Changing a nanobody against a putative nucleic acid-binding protein

The surface this nanobody covers, on a putative nucleic acid-binding protein from Alphaproteobacteria, combines a helical face of leucines and polar side chains with neighbouring loops and the C-terminal tail. All structures and outcomes here come from computation, not from experiment.

Target: MPPIGLSSIVAHELYFGAHKSAKVQHNLETLRLLFADFPILDFDQRDAFTAGEVRAVLAVKGTPIGPYNALIAGQAKARGLVLVTNNLDEFNRVDGLRVEDWSVDQGAPS

Starting nanobody: QLQLVESGGGLVQAGGSLRLSCTASGRSLQIGWFRQGPGKEREFVARIHLILGFIYYADSVKGRFTISRDNAKNTLYLQMNSLKSEDTAVYYCAAHLRSSGFSPDSVTSWGKGTRVTVSS

Predicted structure:
Amino acid sequence: MPPIGLSSIVAHELYFGAHKSAKVQHNLETLRLLFADFPILDFDQRDAFTAGEVRAVLAVKGTPIGPYNALIAGQAKARGLVLVTNNLDEFNRVDGLRVEDWSVDQGAPS
Amino acid sequence: QLQLVESGGGLVQAGGSLRLSCTASGRSLQIGWFRQGPGKEREFVARIHLILGFIYYADSVKGRFTISRDNAKNTLYLQMNSLKSEDTAVYYCAAHLRSSGFSPDSVTSWGKGTRVTVSS
């Protein structure tokens, strides 16, 4: 299996889900285990430049994506990473971004 | 402690379908299925990552089996279509606490198993 990193923007969405859930401490502990398994990719100035570009291009076309998704897409694009997501509808709008959906037809475990 | 209870096994003709269920309680990051056929070692069938949603299938079942989950019921399903005699086995639900490694040596919990027999 190729190396996997988690965007800090994705981490923030998961924390939001845990903090609003019926079982906050249980879900935070589960996230602690998850984040111990994968490096977290901090959102830096280079990511911000590319995310701003992605957002502006899509706004001019009249086909914006969610603002957090624009940050995630910009980070992946700036770093030359493949973005793994099942939200192909939005992320396929981003030129120059490779997107894969690992919720279907993958091989043996790694 | 994580508890896993399977159901849905039975006898089916080749080409037929069955759906296995696994009710899980407790904490894990991965859950999935293994099977053990007559005279064989326990082998991986399918798994899902409960947070990231990543799904993996053994090559022998890819395109025929579908793993899915109902989060509201904490239930894992294995839809088995186009069944072959080679699919005859005891099917085990299994869970693993961590995101990497999903093998008989690494999983943290096993169900008791449910038998599937595919007749020709």

Residues are numbered sequentially along each chain, not by an antibody scheme. Each mutant is made from, and compared with, the incumbent, the best design so far.

1. Q: What happens with tryptophan in place of Phe54 and arginine in place of Tyr56? Phe54 rests on the target's Val84 and Trp102, and Tyr56 on its Met1, Gln106 and Gly107.
A: Computed binding goes up, and both changes are kept. Trp54 additionally reaches target Ile4, Phe38, Ala108 and Pro109, while Arg56 only grazes the tail. The larger ring probably fills this hydrophobic patch better, though the two effects are not separated.

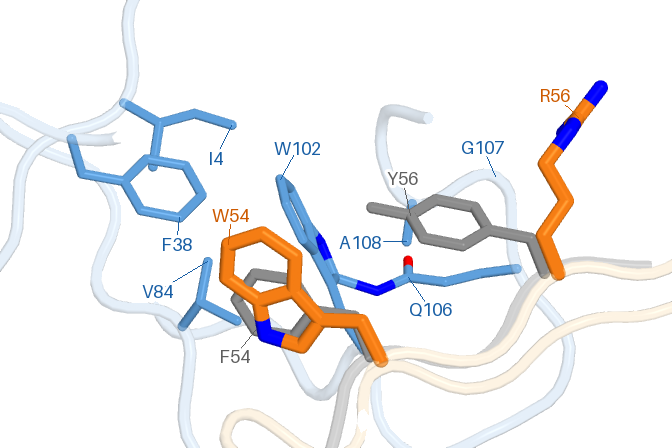
Tryptophan in place of Phe54 and arginine in place of Tyr56 near target Phe38, Trp102 and Gln106, with old side chains gray, new ones orange and target residues blue. Dashes in these pictures mark polar contacts in a single prediction; the text goes by what most predictions agree on, which may be fewer bonds.

2. Q: What about methionine in place of Ile51 and tyrosine in place of Ser99? Ile51 touches target Leu14, Thr30 and Leu34; Ser99 hydrogen-bonds to target Asp37 and lies against Phe38.
A: Computed binding goes down sharply, with no reliable placement of the nanobody. Tyrosine may be too bulky for the serine's niche, but either change could be responsible.

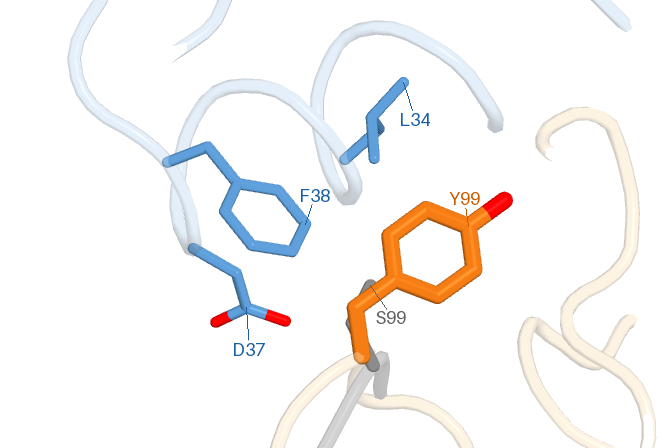
Tyrosine in place of Ser99, near target Leu34, Asp37 and Phe38.

3. Q: How do glycine in place of Leu29 and valine in place of Arg47 fare? Leu29 meets target Leu33 and Leu34, and Arg47 hydrogen-bonds to the backbone of target Pro109.
A: This is a far poorer predicted binder, and its position is uncertain. Glycine has no side chain to bury and valine's cannot hydrogen-bond, so both interactions are presumably lost.

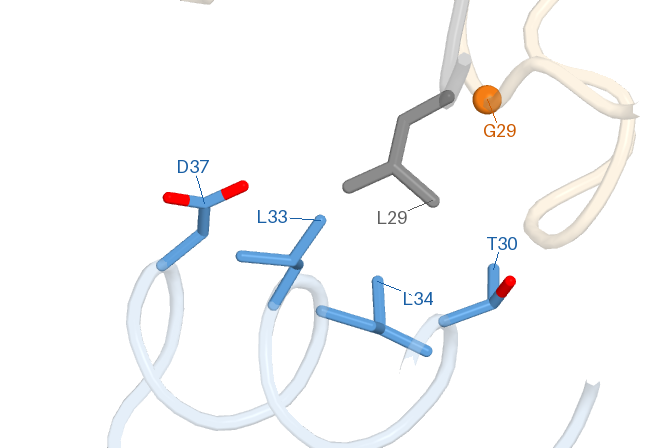
Glycine in place of Leu29, overlaid on the earlier design's pose, near target Leu33 and Leu34.

4. Q: What follows from tyrosine in place of Arg27 and isoleucine in place of Ser99? Arg27 hydrogen-bonds to the target's His26 and Thr30 and touches its Glu29 and Leu33; Ser99 bonds to its Asp37.
A: Computed binding goes far down, leaving no trustworthy model of the complex. Disrupted hydrogen bonds at both ends of the helical face are a plausible cause.

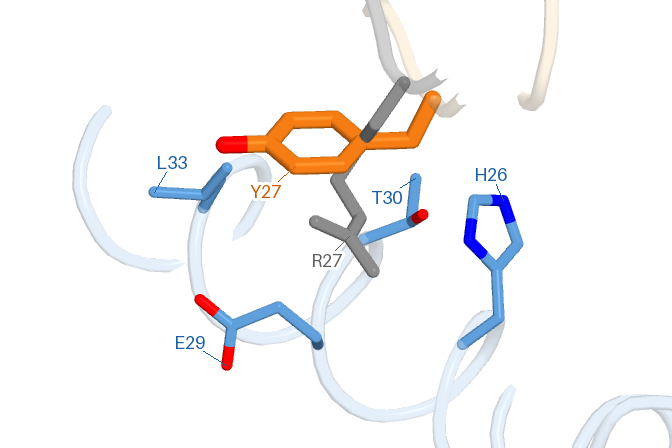
Tyrosine in place of Arg27, near target His26, Glu29 and Thr30.

5. Q: And lysine in place of Arg27, with aspartate in place of Ile55? Arg27 bonds to target His26 and Thr30, while Ile55 pairs backbone to backbone with target Trp102 and touches Ser103.
A: The mutant is a much poorer predicted binder, with no dependable pose. Lysine may not reproduce arginine's hydrogen bonds, or aspartate may disturb the backbone pairing.

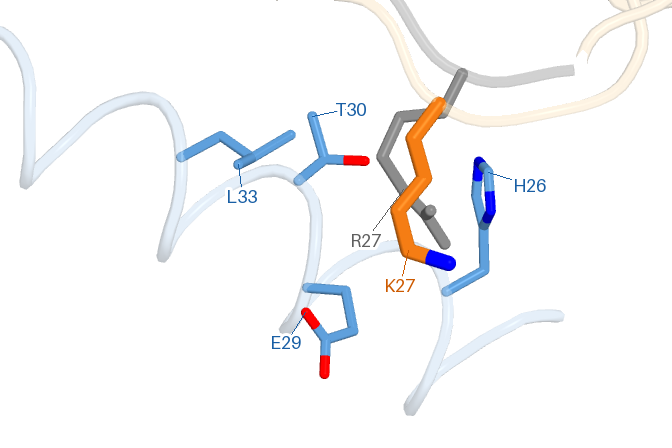
Lysine in place of Arg27, near target His26, Glu29 and Thr30.

6. Q: What comes of lysine in place of Ile55 and tyrosine in place of Ser100? Ile55 lies along target Trp102 and Ser103, and Ser100 only brushes target Ser110.
A: This is a better predicted binder and becomes the incumbent. Lys55 keeps the isoleucine's contacts, Tyr100 settles against target Asp37 and Phe38, and binder Arg56 gains a hydrogen bond to the backbone of target Ala108. The added aromatic packing may help, although lysine could also contribute.

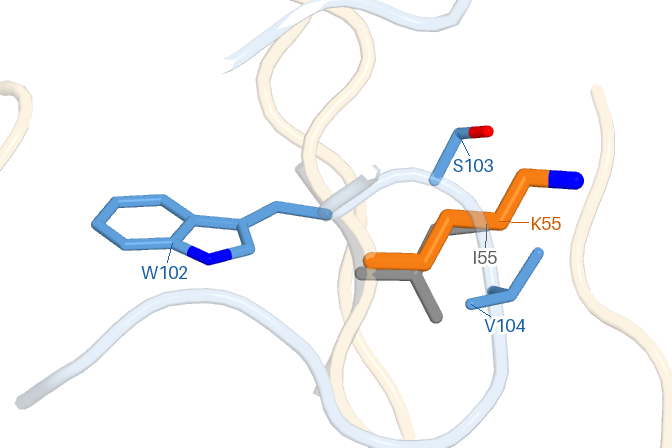
Lysine in place of Ile55, near target Trp102, Ser103 and Val104.

7. Q: What about isoleucine in place of His49 and tryptophan in place of Ile51? His49 skims target Leu34, and Ile51 sits against target Leu14 and Leu34.
A: Computed binding goes down steeply. Ile49 makes no lasting contact, and Trp51 trades target Leu34 for Ala18, Asn27 and Leu31. Hydrogen bonds to target Gln106 appear, but the one to Pro109 disappears, suggesting that the bulky ring shifts the interface.

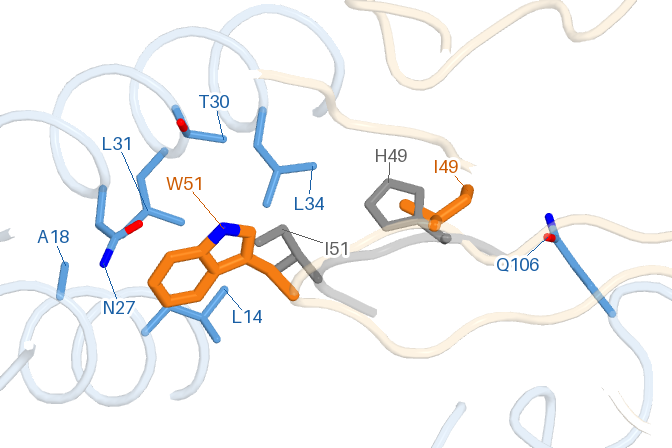
Tryptophan in place of Ile51 and isoleucine in place of His49, near target Leu14, Leu31 and Leu34.

8. Q: What do tyrosine in place of Arg56 and aspartate in place of Thr108 do? Arg56 bonds to the backbone of target Ala108; binder Thr108 has no regular target partner.
A: Computed binding goes down. Tyr56 touches target Gln106, binder Lys62 meets target Gly107, and Asp108 stays unengaged. Hydrogen bonds to target Ala108 and Pro109 vanish, so a looser hold on the tail is a likely reason.

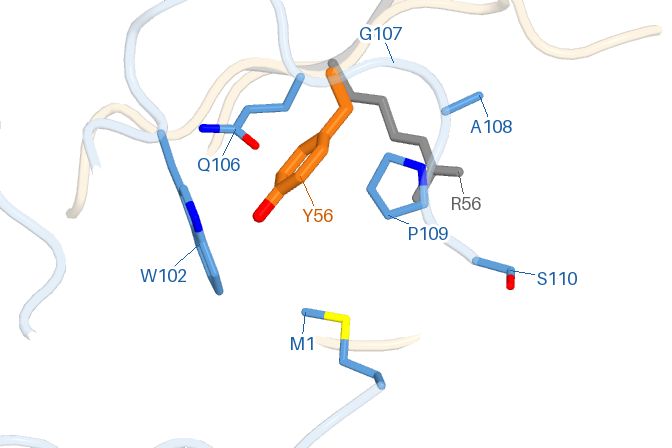
Tyrosine in place of Arg56, near target Gln106, Ala108 and Pro109.

9. Q: How do serine in place of Arg27 and lysine in place of Tyr100 compare? Arg27 spans target His26, Glu29, Thr30 and Leu33, and Tyr100 covers target Asp37 and Phe38.
A: They give a poorer predicted binder. Ser27 hardly reaches the helix, Lys100 retains only target Phe38, and hydrogen bonds to target Ala108 and Pro109 are lost. Serine seems too short, and losing the ring may add to the cost.

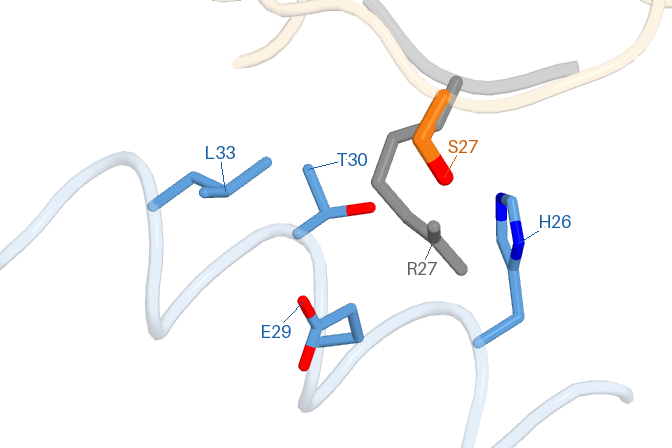
Serine in place of Arg27, near target His26, Glu29 and Thr30.

10. Q: What happens with phenylalanine in place of Trp54 and tyrosine in place of Arg56? Trp54 contacts target Ile4, Phe38, Val84, Trp102 and Ala108, whose backbone also bonds to Arg56.
A: With these starting residues restored, computed binding goes far down. Phe54 reaches only target Val84 and Trp102, and Tyr56 finds no stable partner. A less filled patch and lost bonds to the tail probably both matter.

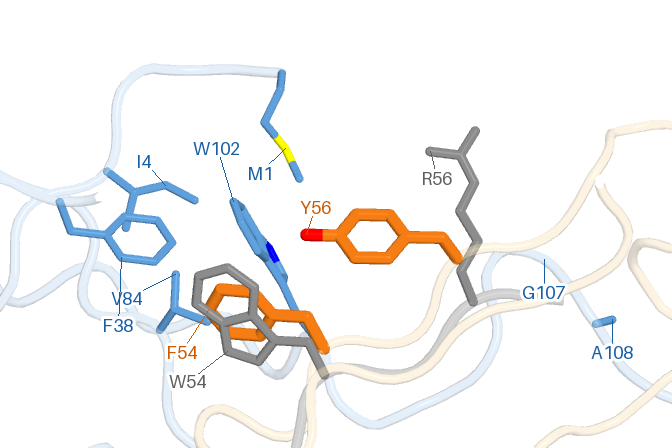
Phenylalanine in place of Trp54 and tyrosine in place of Arg56, near target Val84, Trp102 and Ala108.

11. Q: What about leucine in place of Arg98 and tyrosine in place of Phe102? Arg98 forms a salt bridge with target Asp37, while binder Phe102 just grazes target Ser110.
A: The result is a far poorer predicted binder that cannot be placed with confidence. Leucine cannot form the salt bridge, a plausible cause, though it is not tested alone.

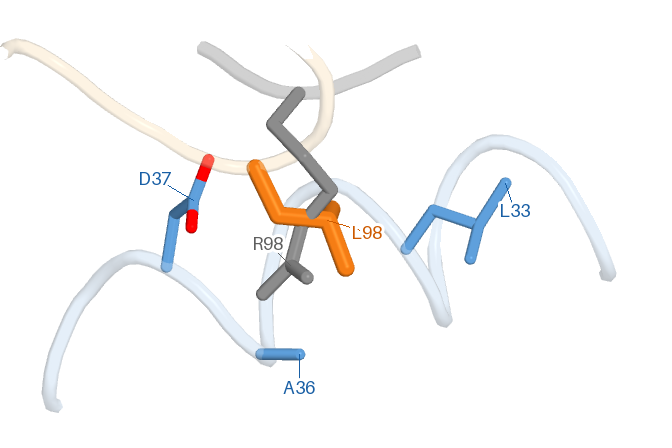
Leucine in place of Arg98, near target Leu33, Ala36 and Asp37.

12. Q: And serine in place of Arg47, with glutamate in place of Tyr100? Arg47 bonds to the backbone of target Pro109, and Tyr100 leans on target Asp37 and Phe38.
A: Computed binding goes down. Neither new residue stays in contact, and binder Trp54 and Arg56 lose their hold on target Ala108. Serine is probably too short, and target Asp37 may repel the glutamate.

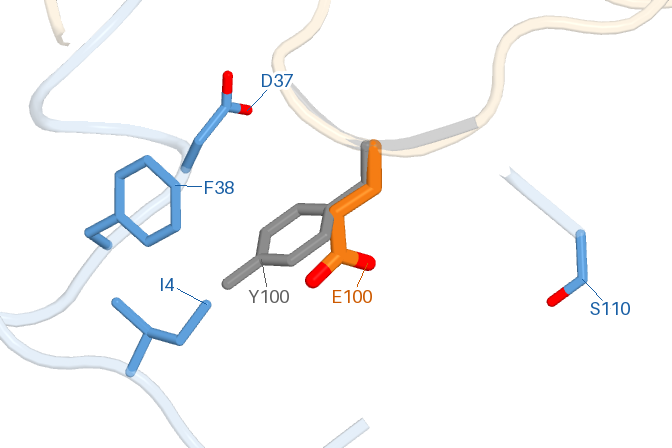
Glutamate in place of Tyr100, near target Asp37 and Phe38.

13. Q: What follows from phenylalanine in place of Trp54 and arginine in place of Tyr100? Trp54 fills the patch around target Val84, and Tyr100 meets target Asp37 and Phe38.
A: This mutant is a poorer predicted binder. Phe54 gives up target Ile4, Phe38 and Ala108, and Arg100 touches only Phe38, forming no salt bridge with target Asp37. Reduced packing at both positions could explain the decline.

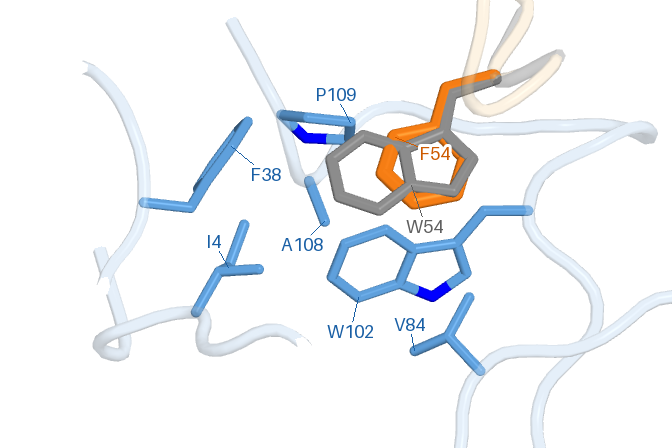
Phenylalanine in place of Trp54, near target Ile4, Phe38, Val84 and Trp102.

14. Q: How do aspartate in place of Ile51 and threonine in place of Ser99 fare? Ile51 touches target Leu14 and Leu34, and Ser99 hydrogen-bonds to target Asp37.
A: Computed binding goes down sharply. Thr99 preserves the serine's contacts, but Asp51 loses target Leu14 and binder Tyr100 loses target Phe38. Burying a charge among leucines is the likelier problem, although threonine is not cleared.

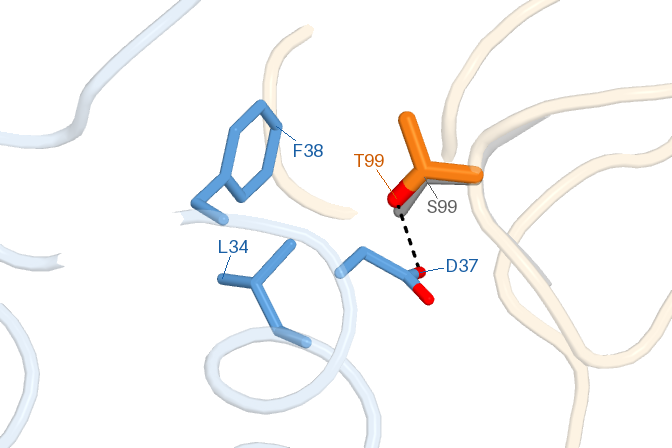
Threonine in place of Ser99, near target Leu34, Asp37 and Phe38.

15. Q: What comes of isoleucine in place of both Trp54 and Lys55? Trp54 spans the patch from target Ile4 to Trp102, and Lys55 lies along target Trp102 and Ser103.
A: A much poorer predicted binder results. Ile55 maintains the backbone pairing, but Ile54 touches only target Trp102, and bonds to target Ala108 and Pro109 disappear. The smaller side chain at 54 probably leaves the patch underfilled.

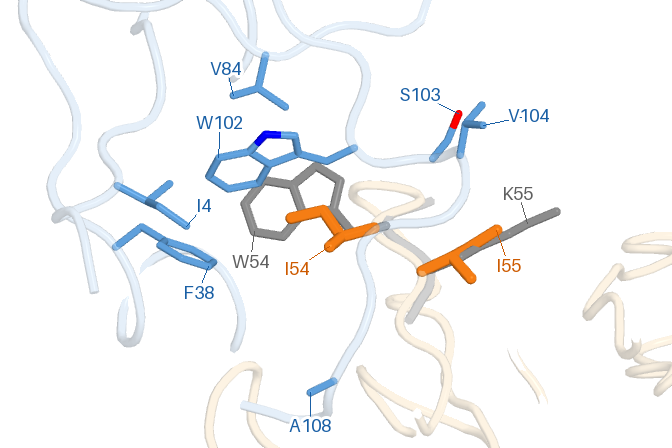
Isoleucine in place of Trp54 and Lys55, near target Phe38, Trp102 and Ser103.

16. Q: What do valine in place of Ile51 and phenylalanine in place of Tyr100 do? Ile51 meets target Leu14 and Leu34, and Tyr100 meets target Asp37 and Phe38.
A: Computed binding is about level, so the incumbent stays. Val51 keeps both leucines, and Phe100 adds target Ile4 and Pro109 to the tyrosine's contacts. These similar side chains seem to do similar jobs; the extra contacts bring no evident gain.

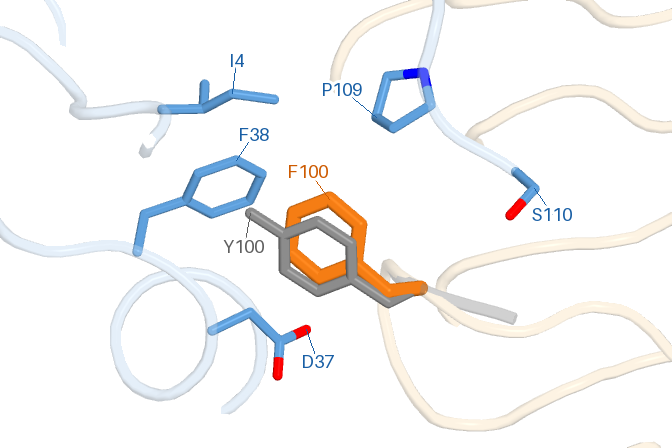
Phenylalanine in place of Tyr100, near target Ile4, Asp37, Phe38 and Pro109.

17. Q: What about serine in place of Leu29 and threonine in place of Ile51? Leu29 rests on the target's Leu33 and Leu34, and Ile51 on its Leu14 and Leu34.
A: Computed binding goes down a long way. Both new residues only skim the helix, and binder Arg27 and Tyr100 lose some packing. Small polar side chains probably cover these leucines poorly.

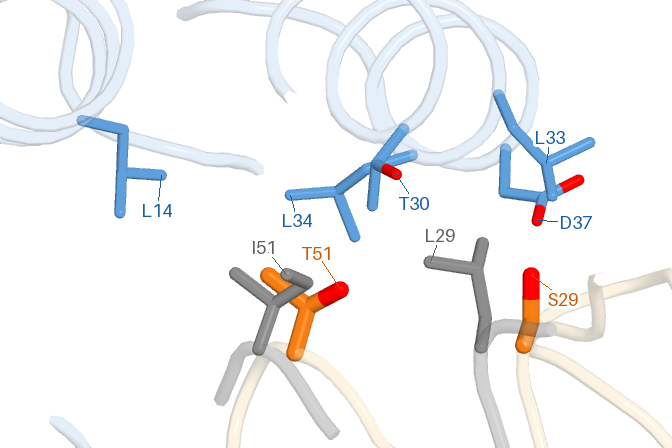
Threonine in place of Ile51 and serine in place of Leu29, near target Leu14, Leu33 and Leu34.

The best design overall is mutant 6, a better predicted binder than the start, with a confidently modelled interface. It carries Trp54, Lys55, Arg56 and Tyr100.

Final nanobody: QLQLVESGGGLVQAGGSLRLSCTASGRSLQIGWFRQGPGKEREFVARIHLILGWKRYADSVKGRFTISRDNAKNTLYLQMNSLKSEDTAVYYCAAHLRSYGFSPDSVTSWGKGTRVTVSS

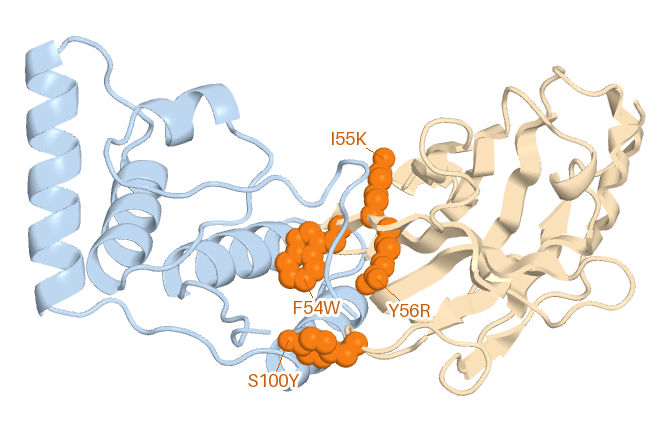
The final complex, with the target pale blue, the binder pale orange and side chains that differ from the start as orange spheres.

What does this target want from a binder? Because the changes come in pairs, preferences at single positions are inferences. The predictions favor tryptophan at binder position 54, against target Ile4, Phe38, Val84 and Trp102, and tyrosine or phenylalanine at 100, over target Asp37 and Phe38. The target's leucines suit aliphatic partners: Leu29, the unvaried Leu52, and isoleucine or valine at 51.

Around this core, the predictions favor binder Arg27 for target His26 and Thr30, binder Arg98 and Ser99 for target Asp37, and binder Arg47 and Arg56 for the tail's backbone. Position 55 pairs with target Trp102 through its backbone, as either lysine or isoleucine. They argue against shrinking 54, placing polar or bulky residues at 51, stripping the hydrophobic side chain from 29, crowding 99, putting a charge at 100 or aspartate at 55, and giving up the interface arginines.